Designing a minibinder for ribosome-binding factor A

The target is ribosome-binding factor A from Nannocystis.

Target sequence: MDPAVLFGAALPSQARRKLDQLSRQVEERLSLVLAGEIDDPHVAALTLLGVEPEPGSGNLVVVLALPVGAGGDEAQVVMRRLDALRAYLRAEIAGAIHRKRTPNLVFRLVPSPLARDEEVEP

Starting binder: ESQLLFIIIESPILDEDAYKERAEDAIELYFEKLKEKLPGFRIRIYVFASKSGDDATGYVIFKVEGREFTEEEREYVRRMAEEMAKELAENQ

Co-folded model of the target and the binder:
């Protein structure tokens, strides 16, 4: 039975707002750290696509795109470099979020995507 | 305060190259649908596919950012991502 059906929309809306806020805070901090504080050229070449909560866990999935033309060998190197940075990146997130416990990070490397982006400043 | 909605849809697919070829028109179509319904939001759509062994997976990512979403707007963005992913995957 879906608890949201029993209590109307209040629980799903509140839960979604909290997840969106967390994901935004983490993405903002990671974007700054990856752009300005990491001097590893393999990591610097990545594009941060976004952060999403992993269903059923306390983990956050950090979705990163490889540069155009990167192959599987480069993906393995990049994953090892990210794994070595995990504790550092998690500590950076802990400073930026309003929670007592910092989520664990799971990295997902994806190939360079086809994209459409419209820049509209809020 | 500005909000971010980030949606990833994964679908099993048969042919990585055909999926990517279909994606170009789909990206433009769904980008225009979102732009019309959500004026003033920054809209980003990403599509990619990956292969593991004999299995291939297609991905559709919507990233929409702007003012605070209404529930109707949030539901619309999710529905469009699901429709796009289904359309891209159905012709396998």
């Amino acid at each position: 039975m879906d608890p949201a059906v029993l209590f109307g929309a209040a629980l799903p809306s509140q839960a979604r707002r909290k997840l969106d806020q967390l994901s935004r805070q983490v993405e903002e901090r990671l974007s700054l750290v990856l752009a300005g504080e990491i001097d590893d050229p393999h990591v610097a070449a990545l594009t941060l696509l976004g952060v999403e909560p992993e269903p059923g866990s306390g983990n956050l999935v950090v979705v990163l795109a490889l540069p155009v033309g990167a192959g599987g060998d480069e993906a393995q190197v990049v994953m090892r470099r990210l794994d070595a940075l995990r504790a550092y990146l998690r500590a950076e997130i802990a400073g930026a979020i309003h929670r007592k416990r910092t989520p664990n990070l799971v990295f997902r490397l994806v190939p360079s995507p086809l994209a459409r982006d419209e820049e509209v400043e809020p | 305060e500005s909000q971010l909605l980030f949606i990833i849809i994964e679908s099993p697919i048969l042919d990585e190259d055909a999926y990517k070829e279909r994606a170009e028109d789909a990206i433009e179509l769904y980008f225009e649908k979102l732009k019309e319904k959500l004026p003033g939001f920054r809209i980003r759509i990403y599509v990619f596919a990956s292969k593991s062994g004999d299995d291939a997976t297609g991905y559709v990512i919507f990233k929409v950012e702007g003012r605070e979403f209404t529930e109707e707007e949030r539901e619309y963005v999710r529905r469009m991502a699901e429709e796009m992913a289904k359309e891209l995957a159905e012709n396998q």

All structures and binding effects described here are computed, not measured.

1. The starting binder is the first reference. Its strand 2 residue Tyr46 rests against target Leu49, Pro113 and Ala115. What is asparagine in place of Tyr46 predicted to do to binding? Result: Predicted binding becomes much weaker, and no reliable complex emerges. A small polar side chain probably cannot cover this nonpolar patch as the ring does.

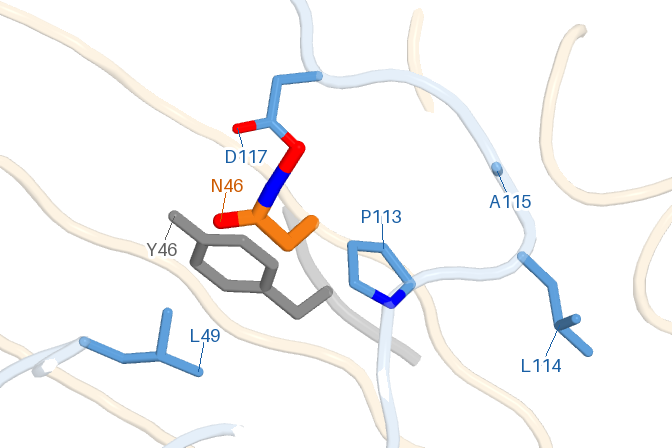
Asparagine in place of Tyr46 near target Leu49, Pro113 and Ala115, with the old side chain gray, the new one orange and target residues blue. Each close-up shows one of several predicted models, with close polar atoms joined by dashes; the text follows the consensus of the predictions, so the two can differ.

2. Binder Phe48, further along strand 2, lies against target Val110, Pro111 and Pro113. Is tryptophan in place of Phe48 predicted to strengthen or weaken binding? Result: It is predicted to weaken it, leaving the binder's placement uncertain. Tryptophan is also aromatic, so its extra bulk may be the difficulty.

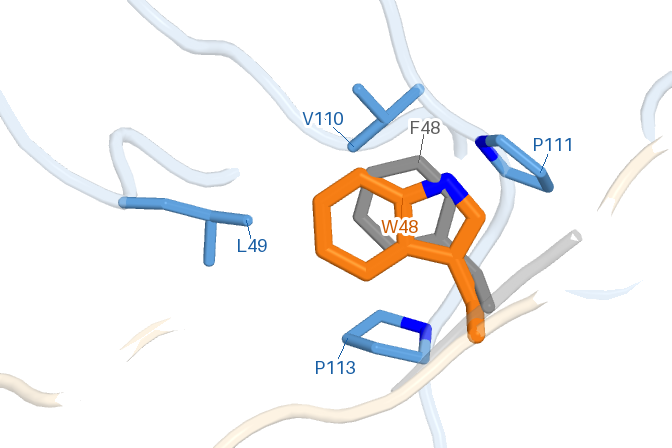
Tryptophan in place of Phe48, beside target Val110, Pro111 and Pro113.

3. Binder Ile27 in helix 1 touches target Leu114 and Arg116. In strand 3, Lys63 forms a salt bridge with target Glu27 and contacts target Leu49, hydrogen bonding to its backbone. In helix 2, Glu71 pairs with target Arg16. Would a candidate with glutamine in place of Ile27, arginine in place of Lys63 and serine in place of Glu71 bind more weakly than the reference, or more strongly? Result: Much more weakly, by prediction, with no dependable pose. Losing a hydrophobic side chain or a charge pair could matter, but the edits cannot be judged separately.

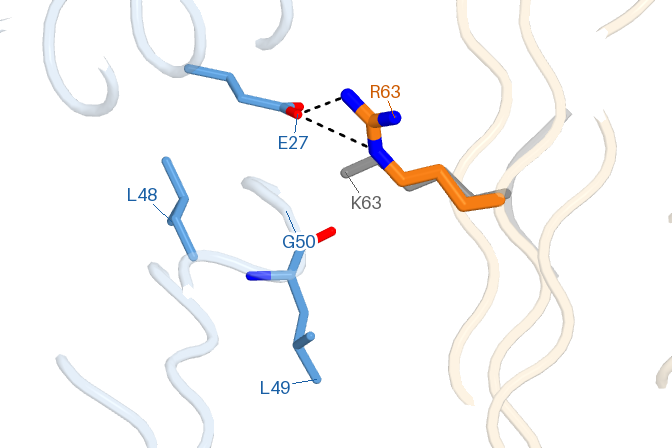
Arginine in place of Lys63, with target Glu27, Leu48, Leu49 and Gly50.

4. Binder Phe31 in helix 1 leans on target Arg116 and Glu118, loop residue Glu68 pairs with target Arg17, and Lys63 with target Glu27. Is affinity predicted to rise with tyrosine in place of Phe31, leucine in place of Lys63 and phenylalanine in place of Glu68? Result: No, predicted affinity falls sharply and the complex is unresolved. Neither leucine nor phenylalanine can form a salt bridge, a plausible cause, though no edit is isolated.

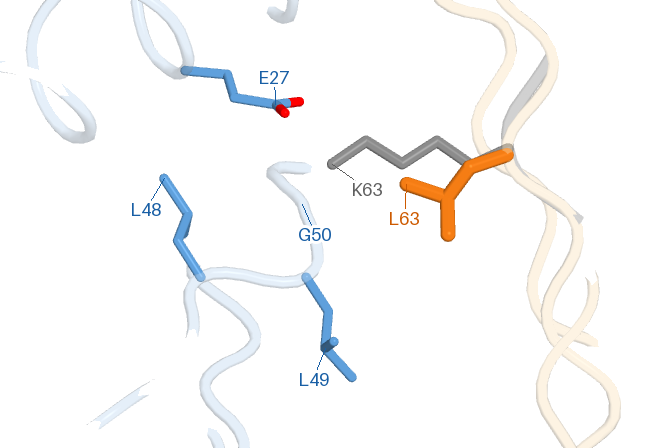
Leucine in place of Lys63, overlaid on the reference's pose near target Glu27 and Leu49.

5. Binder Glu28 in helix 1 lies along target Arg116 and forms a salt bridge with it, while Ile7 in strand 1 and Leu88 in helix 2 make no lasting target contact. How do alanine in place of Ile7, aspartate in place of Glu28 and isoleucine in place of Leu88 rate together? Result: Beneficial to predicted binding, and this candidate becomes the reference. The shorter Asp28 keeps the salt bridge, Ala7 meets target Leu6, and Ile88 has no steady partner. Binder Ile8, Glu24 and Ile27 gain contact with target Phe7, Leu114 and Ala115, respectively. Broader packing may explain the gain, but no single edit can be credited.

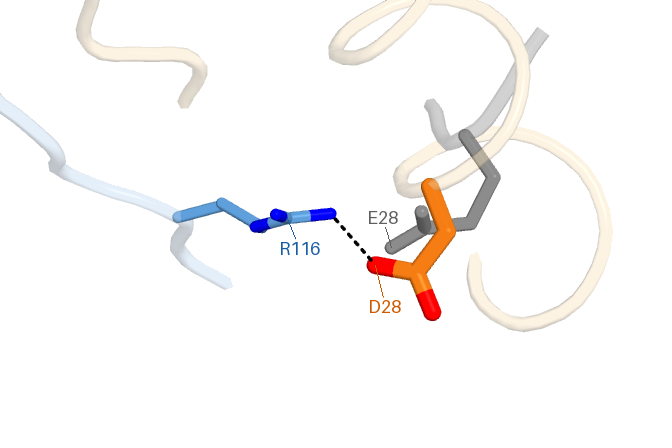
Aspartate in place of Glu28, beside target Arg116.

6. In the reference's strand 1, Phe6 touches target Gly50 and Glu52, and Ile8 touches target Phe7. In strand 2, Ile45 shares a backbone hydrogen bond with target Arg116. Where does a candidate with methionine in place of Phe6, glutamate in place of Ile8 and valine in place of Ile45 land relative to the reference? Result: Above it in predicted binding, so all these edits carry forward. Met6 touches target Glu52, and Val45 keeps the backbone bond. Glu8 pairs with target Arg108 despite the like charge of target Glu52 nearby, while binder Glu10 loses its bridge to that arginine. Binder Lys35 and Gly40 gain contacts with target Glu118 and Glu121, and binder Arg78 leaves target Leu6. These exchanges do not point to one cause.

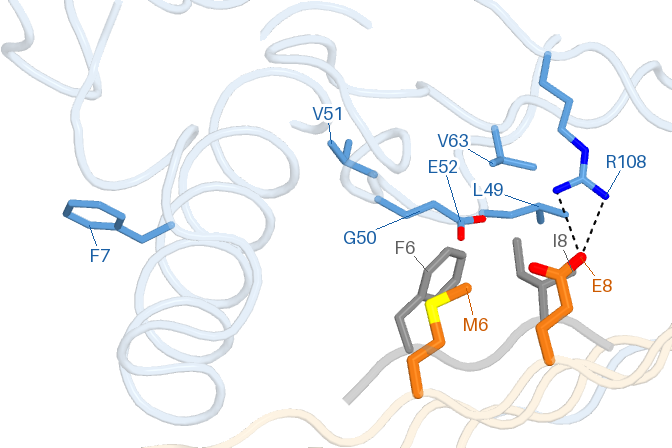
Methionine in place of Phe6 and glutamate in place of Ile8, near target Phe7, Gly50, Glu52 and Arg108.

7. Binder Phe48 still covers target Val110, Pro111 and Pro113. Glu65 in strand 3 pairs with target Arg24 close to target Glu28, and Arg79 in helix 2 has no steady partner. What is the predicted consequence of tryptophan in place of Phe48, aspartate in place of Glu65 and glutamate in place of Arg79? Result: Modelled binding becomes much weaker, without a trustworthy pose. Tryptophan was unfavorable alone in candidate 2 and probably contributes, though the other edits may too.

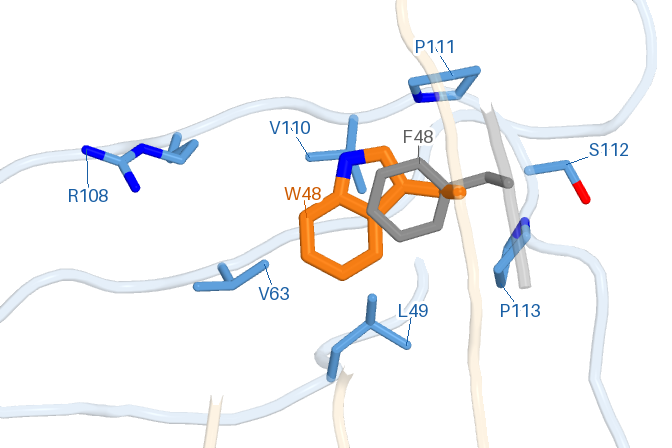
Tryptophan in place of Phe48, with target Leu49, Val110, Pro111 and Pro113.

8. Binder Glu8 pairs with target Arg108, and Phe31 spans target Arg116, Asp117 and Glu118. Arg42 in strand 2 pairs with target Asp117 and touches target Glu119. Are lysine in place of Glu8, aspartate in place of Phe31 and asparagine in place of Arg42 predicted to strengthen or weaken binding? Result: They are predicted to weaken it greatly, and no convincing complex forms. Charge may be responsible: the edits would put a positive group by target Arg108, add a negative one by an acidic stretch, and remove that stretch's arginine partner.

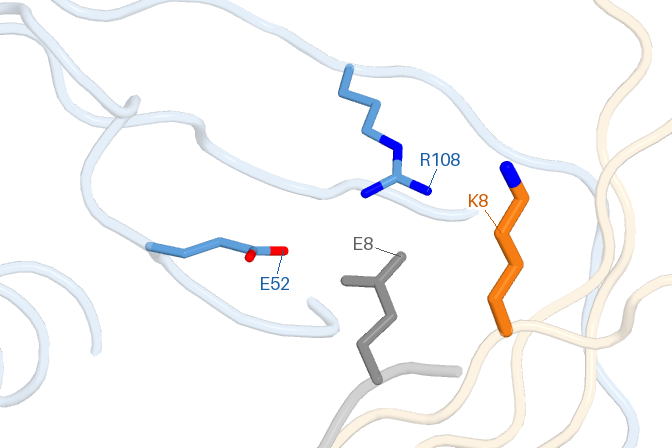
Lysine in place of Glu8, overlaid on the reference's pose near target Glu52 and Arg108.

9. Binder Asp28 pairs with target Arg116, Phe48 sits on the patch around target Pro111, and its neighbor Ala49 only grazes that proline. Would glutamate in place of Asp28, methionine in place of Phe48 and leucine in place of Ala49 give weaker or stronger binding? Result: Far weaker, the prediction suggests, with the binder's position undetermined. Glutamate at 28 made the salt bridge in the starting binder, so the strand 2 edits are likelier causes.

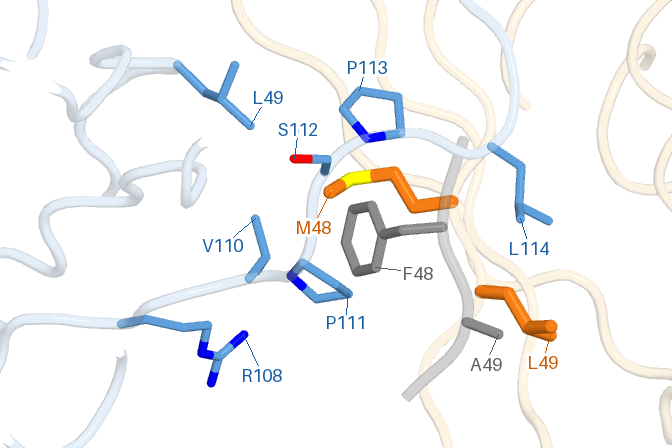
Methionine in place of Phe48 and leucine in place of Ala49, near target Val110, Pro111 and Pro113.

10. Binder Ala23 in helix 1 just brushes target Leu114. Is glycine in place of Ala23 predicted to be a gain-of-affinity edit? Result: No, it greatly reduces predicted affinity and leaves no reliable pose. So faint a contact hardly explains this. Glycine may instead loosen the helix that presents Ile27, Asp28 and Phe31.

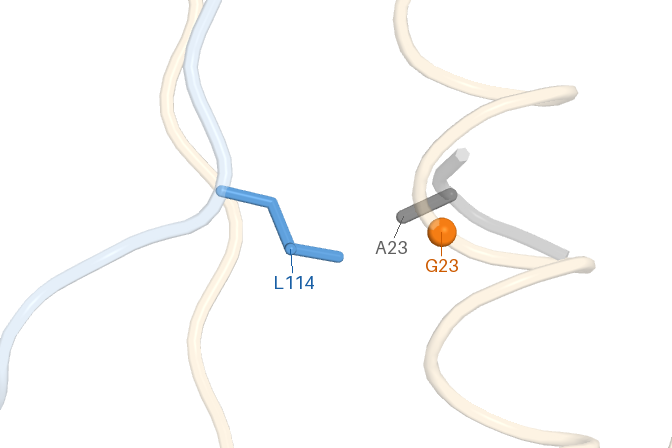
Glycine in place of Ala23, beside target Leu114.

11. Binder Ala49 makes only glancing contact with target Pro111. How does leucine in place of Ala49 rate on its own? Result: Very harmful to predicted binding, with no credible placement. The contacts offer little explanation, though a larger side chain might crowd the binder's own fold. This edit could be enough to account for candidate 9.

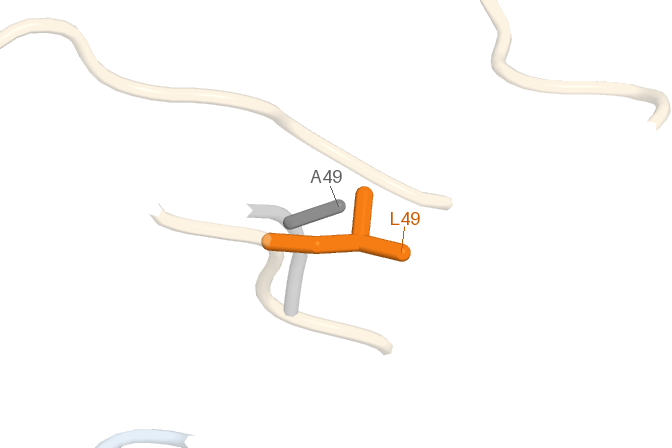
Leucine in place of Ala49, overlaid on the reference's pose, with no target residue close enough to draw.

12. Binder Ile43 in strand 2 shares a backbone hydrogen bond with target Glu118 and touches target Val120. Where does alanine in place of Ile43 land relative to the reference? Result: Far below it in predicted binding, and the arrangement is uncertain. Alanine has the same backbone groups, so the loss probably reflects isoleucine's hydrophobic bulk or its preference for strands.

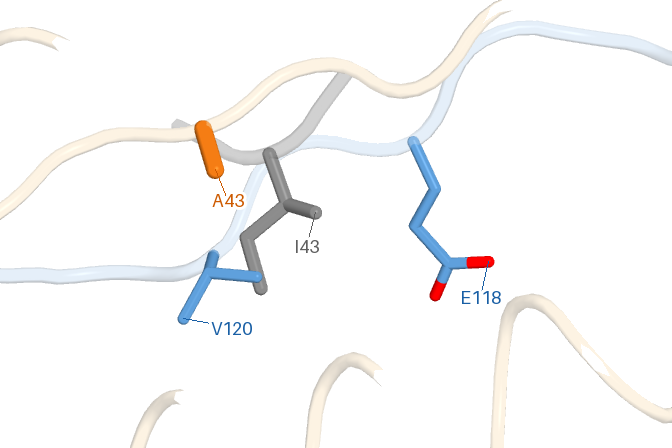
Alanine in place of Ile43, with target Glu118 and Val120.

13. Binder Ile27 lies across target Leu114, Ala115 and Arg116. What is serine in place of Ile27 expected to do? Result: Predicted binding becomes much weaker, and the binder shifts. Ser27 hydrogen bonds to target Asp117, but binder Asp28 now sits near that same negative charge. Binder Glu8 loses target Arg108, and binder Tyr19 replaces Glu24 against target Leu114. Isoleucine probably holds the helix in position through nonpolar packing that a hydrogen bond cannot replace.

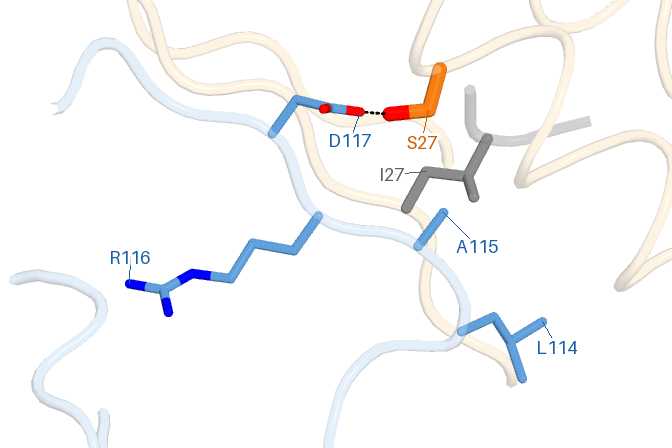
Serine in place of Ile27, with target Leu114, Ala115, Arg116 and Asp117.

14. Binder Asp28 and Glu65 pair with target Arg116 and Arg24, respectively, and loop residue Leu38 skims target Val120. Are tyrosine in place of Asp28, tyrosine in place of Leu38 and aspartate in place of Glu65 predicted to strengthen or weaken binding? Result: They are predicted to weaken it severely, with no settled pose. Tyr28 lacks the charge for a salt bridge, and Asp65 may be too short for one. Asp65 also appeared in candidate 7, but never alone, so its role is unclear.

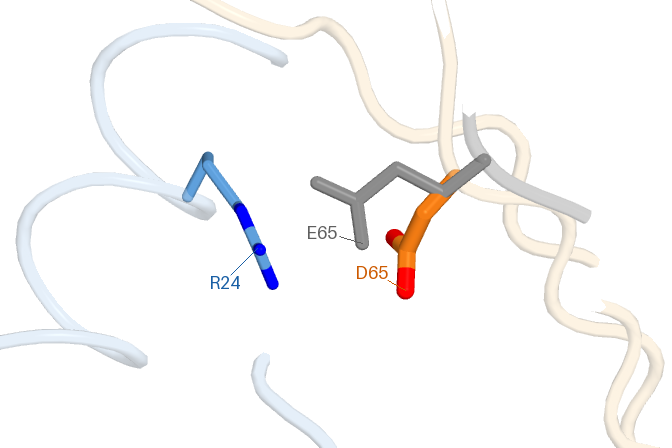
Aspartate in place of Glu65, beside target Arg24.

15. Binder Ser2 lightly touches target Arg24, Ile43 lies along target Glu118 and Val120, and Phe48 covers target Val110, Pro111 and Pro113. Would glutamate in place of Ser2, glutamate in place of Ile43 and tyrosine in place of Phe48 make binding weaker or stronger? Result: Much weaker, as modelled, and the complex is poorly defined. Glu43 would bring charge to an already acidic stretch, and Tyr48 a hydroxyl to a nonpolar patch. Either could contribute.

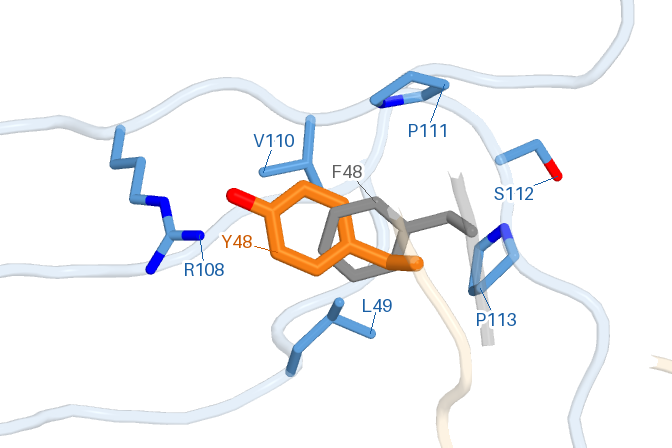
Tyrosine in place of Phe48, overlaid on the reference's pose near target Val110, Pro111 and Pro113.

16. Binder Gln3, in the loop before strand 1, has only slight contact with target Arg17. Is tyrosine in place of Gln3 predicted to be a gain-of-affinity edit? Result: Yes, predicted affinity improves greatly, making this the reference. Tyr3 settles against Arg17, Asp20 and Gln21 on a target helix. Binder Leu4 gains a backbone hydrogen bond with target Asp20 and contacts with target Ser23 and Glu27. The broad ring probably anchors this end of the binder, outweighing contacts lost with target Val120 and Pro122.

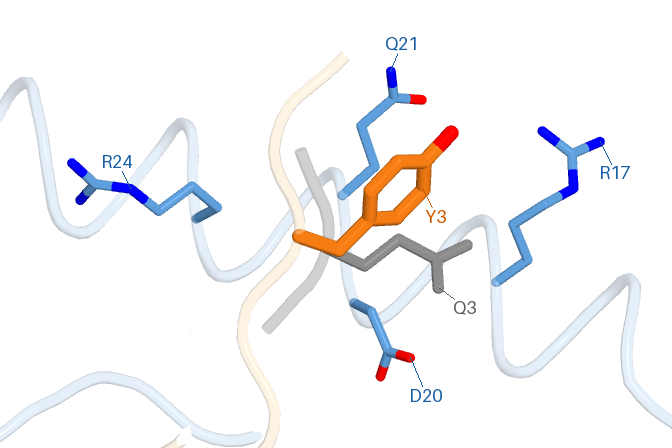
Tyrosine in place of Gln3 near target Arg17, Asp20, Gln21 and Arg24, with the earlier binder overlaid on the candidate's pose.

17. Binder Leu4 bonds to the backbone of target Asp20 and nestles against target Ser23, Arg24 and Glu27. Ala23 grazes target Leu114, and Val45 bonds to the backbone of target Arg116. How do methionine in place of Leu4, glycine in place of Ala23 and isoleucine in place of Val45 rate? Result: Very harmful, by prediction. Gly23 and Ile45 keep the old contacts, but Met4 leaves the target helix for target Gly50, and Tyr3 loses target Arg17 and Gln21. The anchor seems to slip, although Gly23, unfavorable alone in candidate 10, may share responsibility.

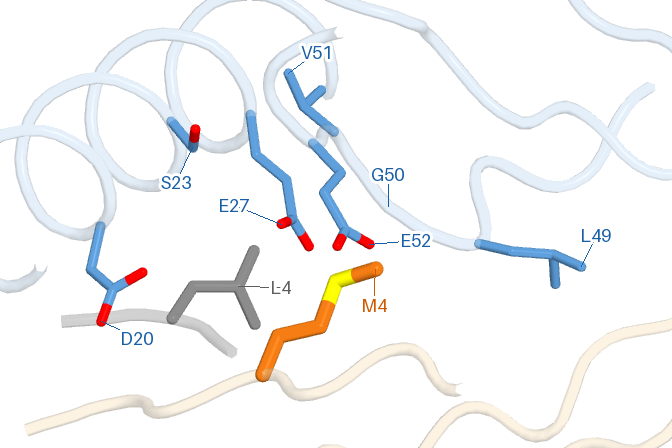
Methionine in place of Leu4, with target Asp20, Ser23, Glu27 and Gly50.

The best design is candidate 16, which includes the edits of candidates 5 and 6. It is predicted to bind far better than the starting binder, with a confidently modelled interface.

Final binder: ESYLLMAEIESPILDEDAYKERAEDAIDLYFEKLKEKLPGFRIRVYVFASKSGDDATGYVIFKVEGREFTEEEREYVRRMAEEMAKEIAENQ

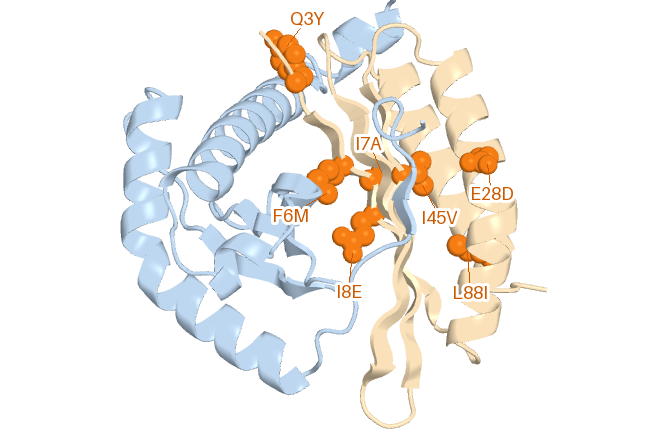
The final complex, with the target pale blue, the binder pale orange and side chains that differ from the start as orange spheres.

What does this target want from a binder? The predictions favor a strand whose backbone pairs with target Leu114 and Arg116, here through binder Val47 and Val45. They favor binder Tyr46 and Phe48 over the nonpolar surface of target Leu49, Val110, Pro111 and Pro113, with hydrophobic Ile27 against target residues 114 to 116. On the target helix spanning Arg17 to Glu27, they favor an aromatic ring at binder position 3, with Leu4 alongside.

Complementary charges surround these contacts. The binder's acidic residues at 8, 28, 65, 68 and 71 meet target arginines, while its Arg42, Lys63 and Arg74 meet target acids. Edits to these pairs always came in groups, so their individual worth is uncertain.

The predictions disfavor small polar side chains at binder positions 27 and 46, tryptophan at 48, and trimming Ile43 to alanine. They also disfavor glycine at 23 and leucine at 49, even though the alanines there scarcely reach the target.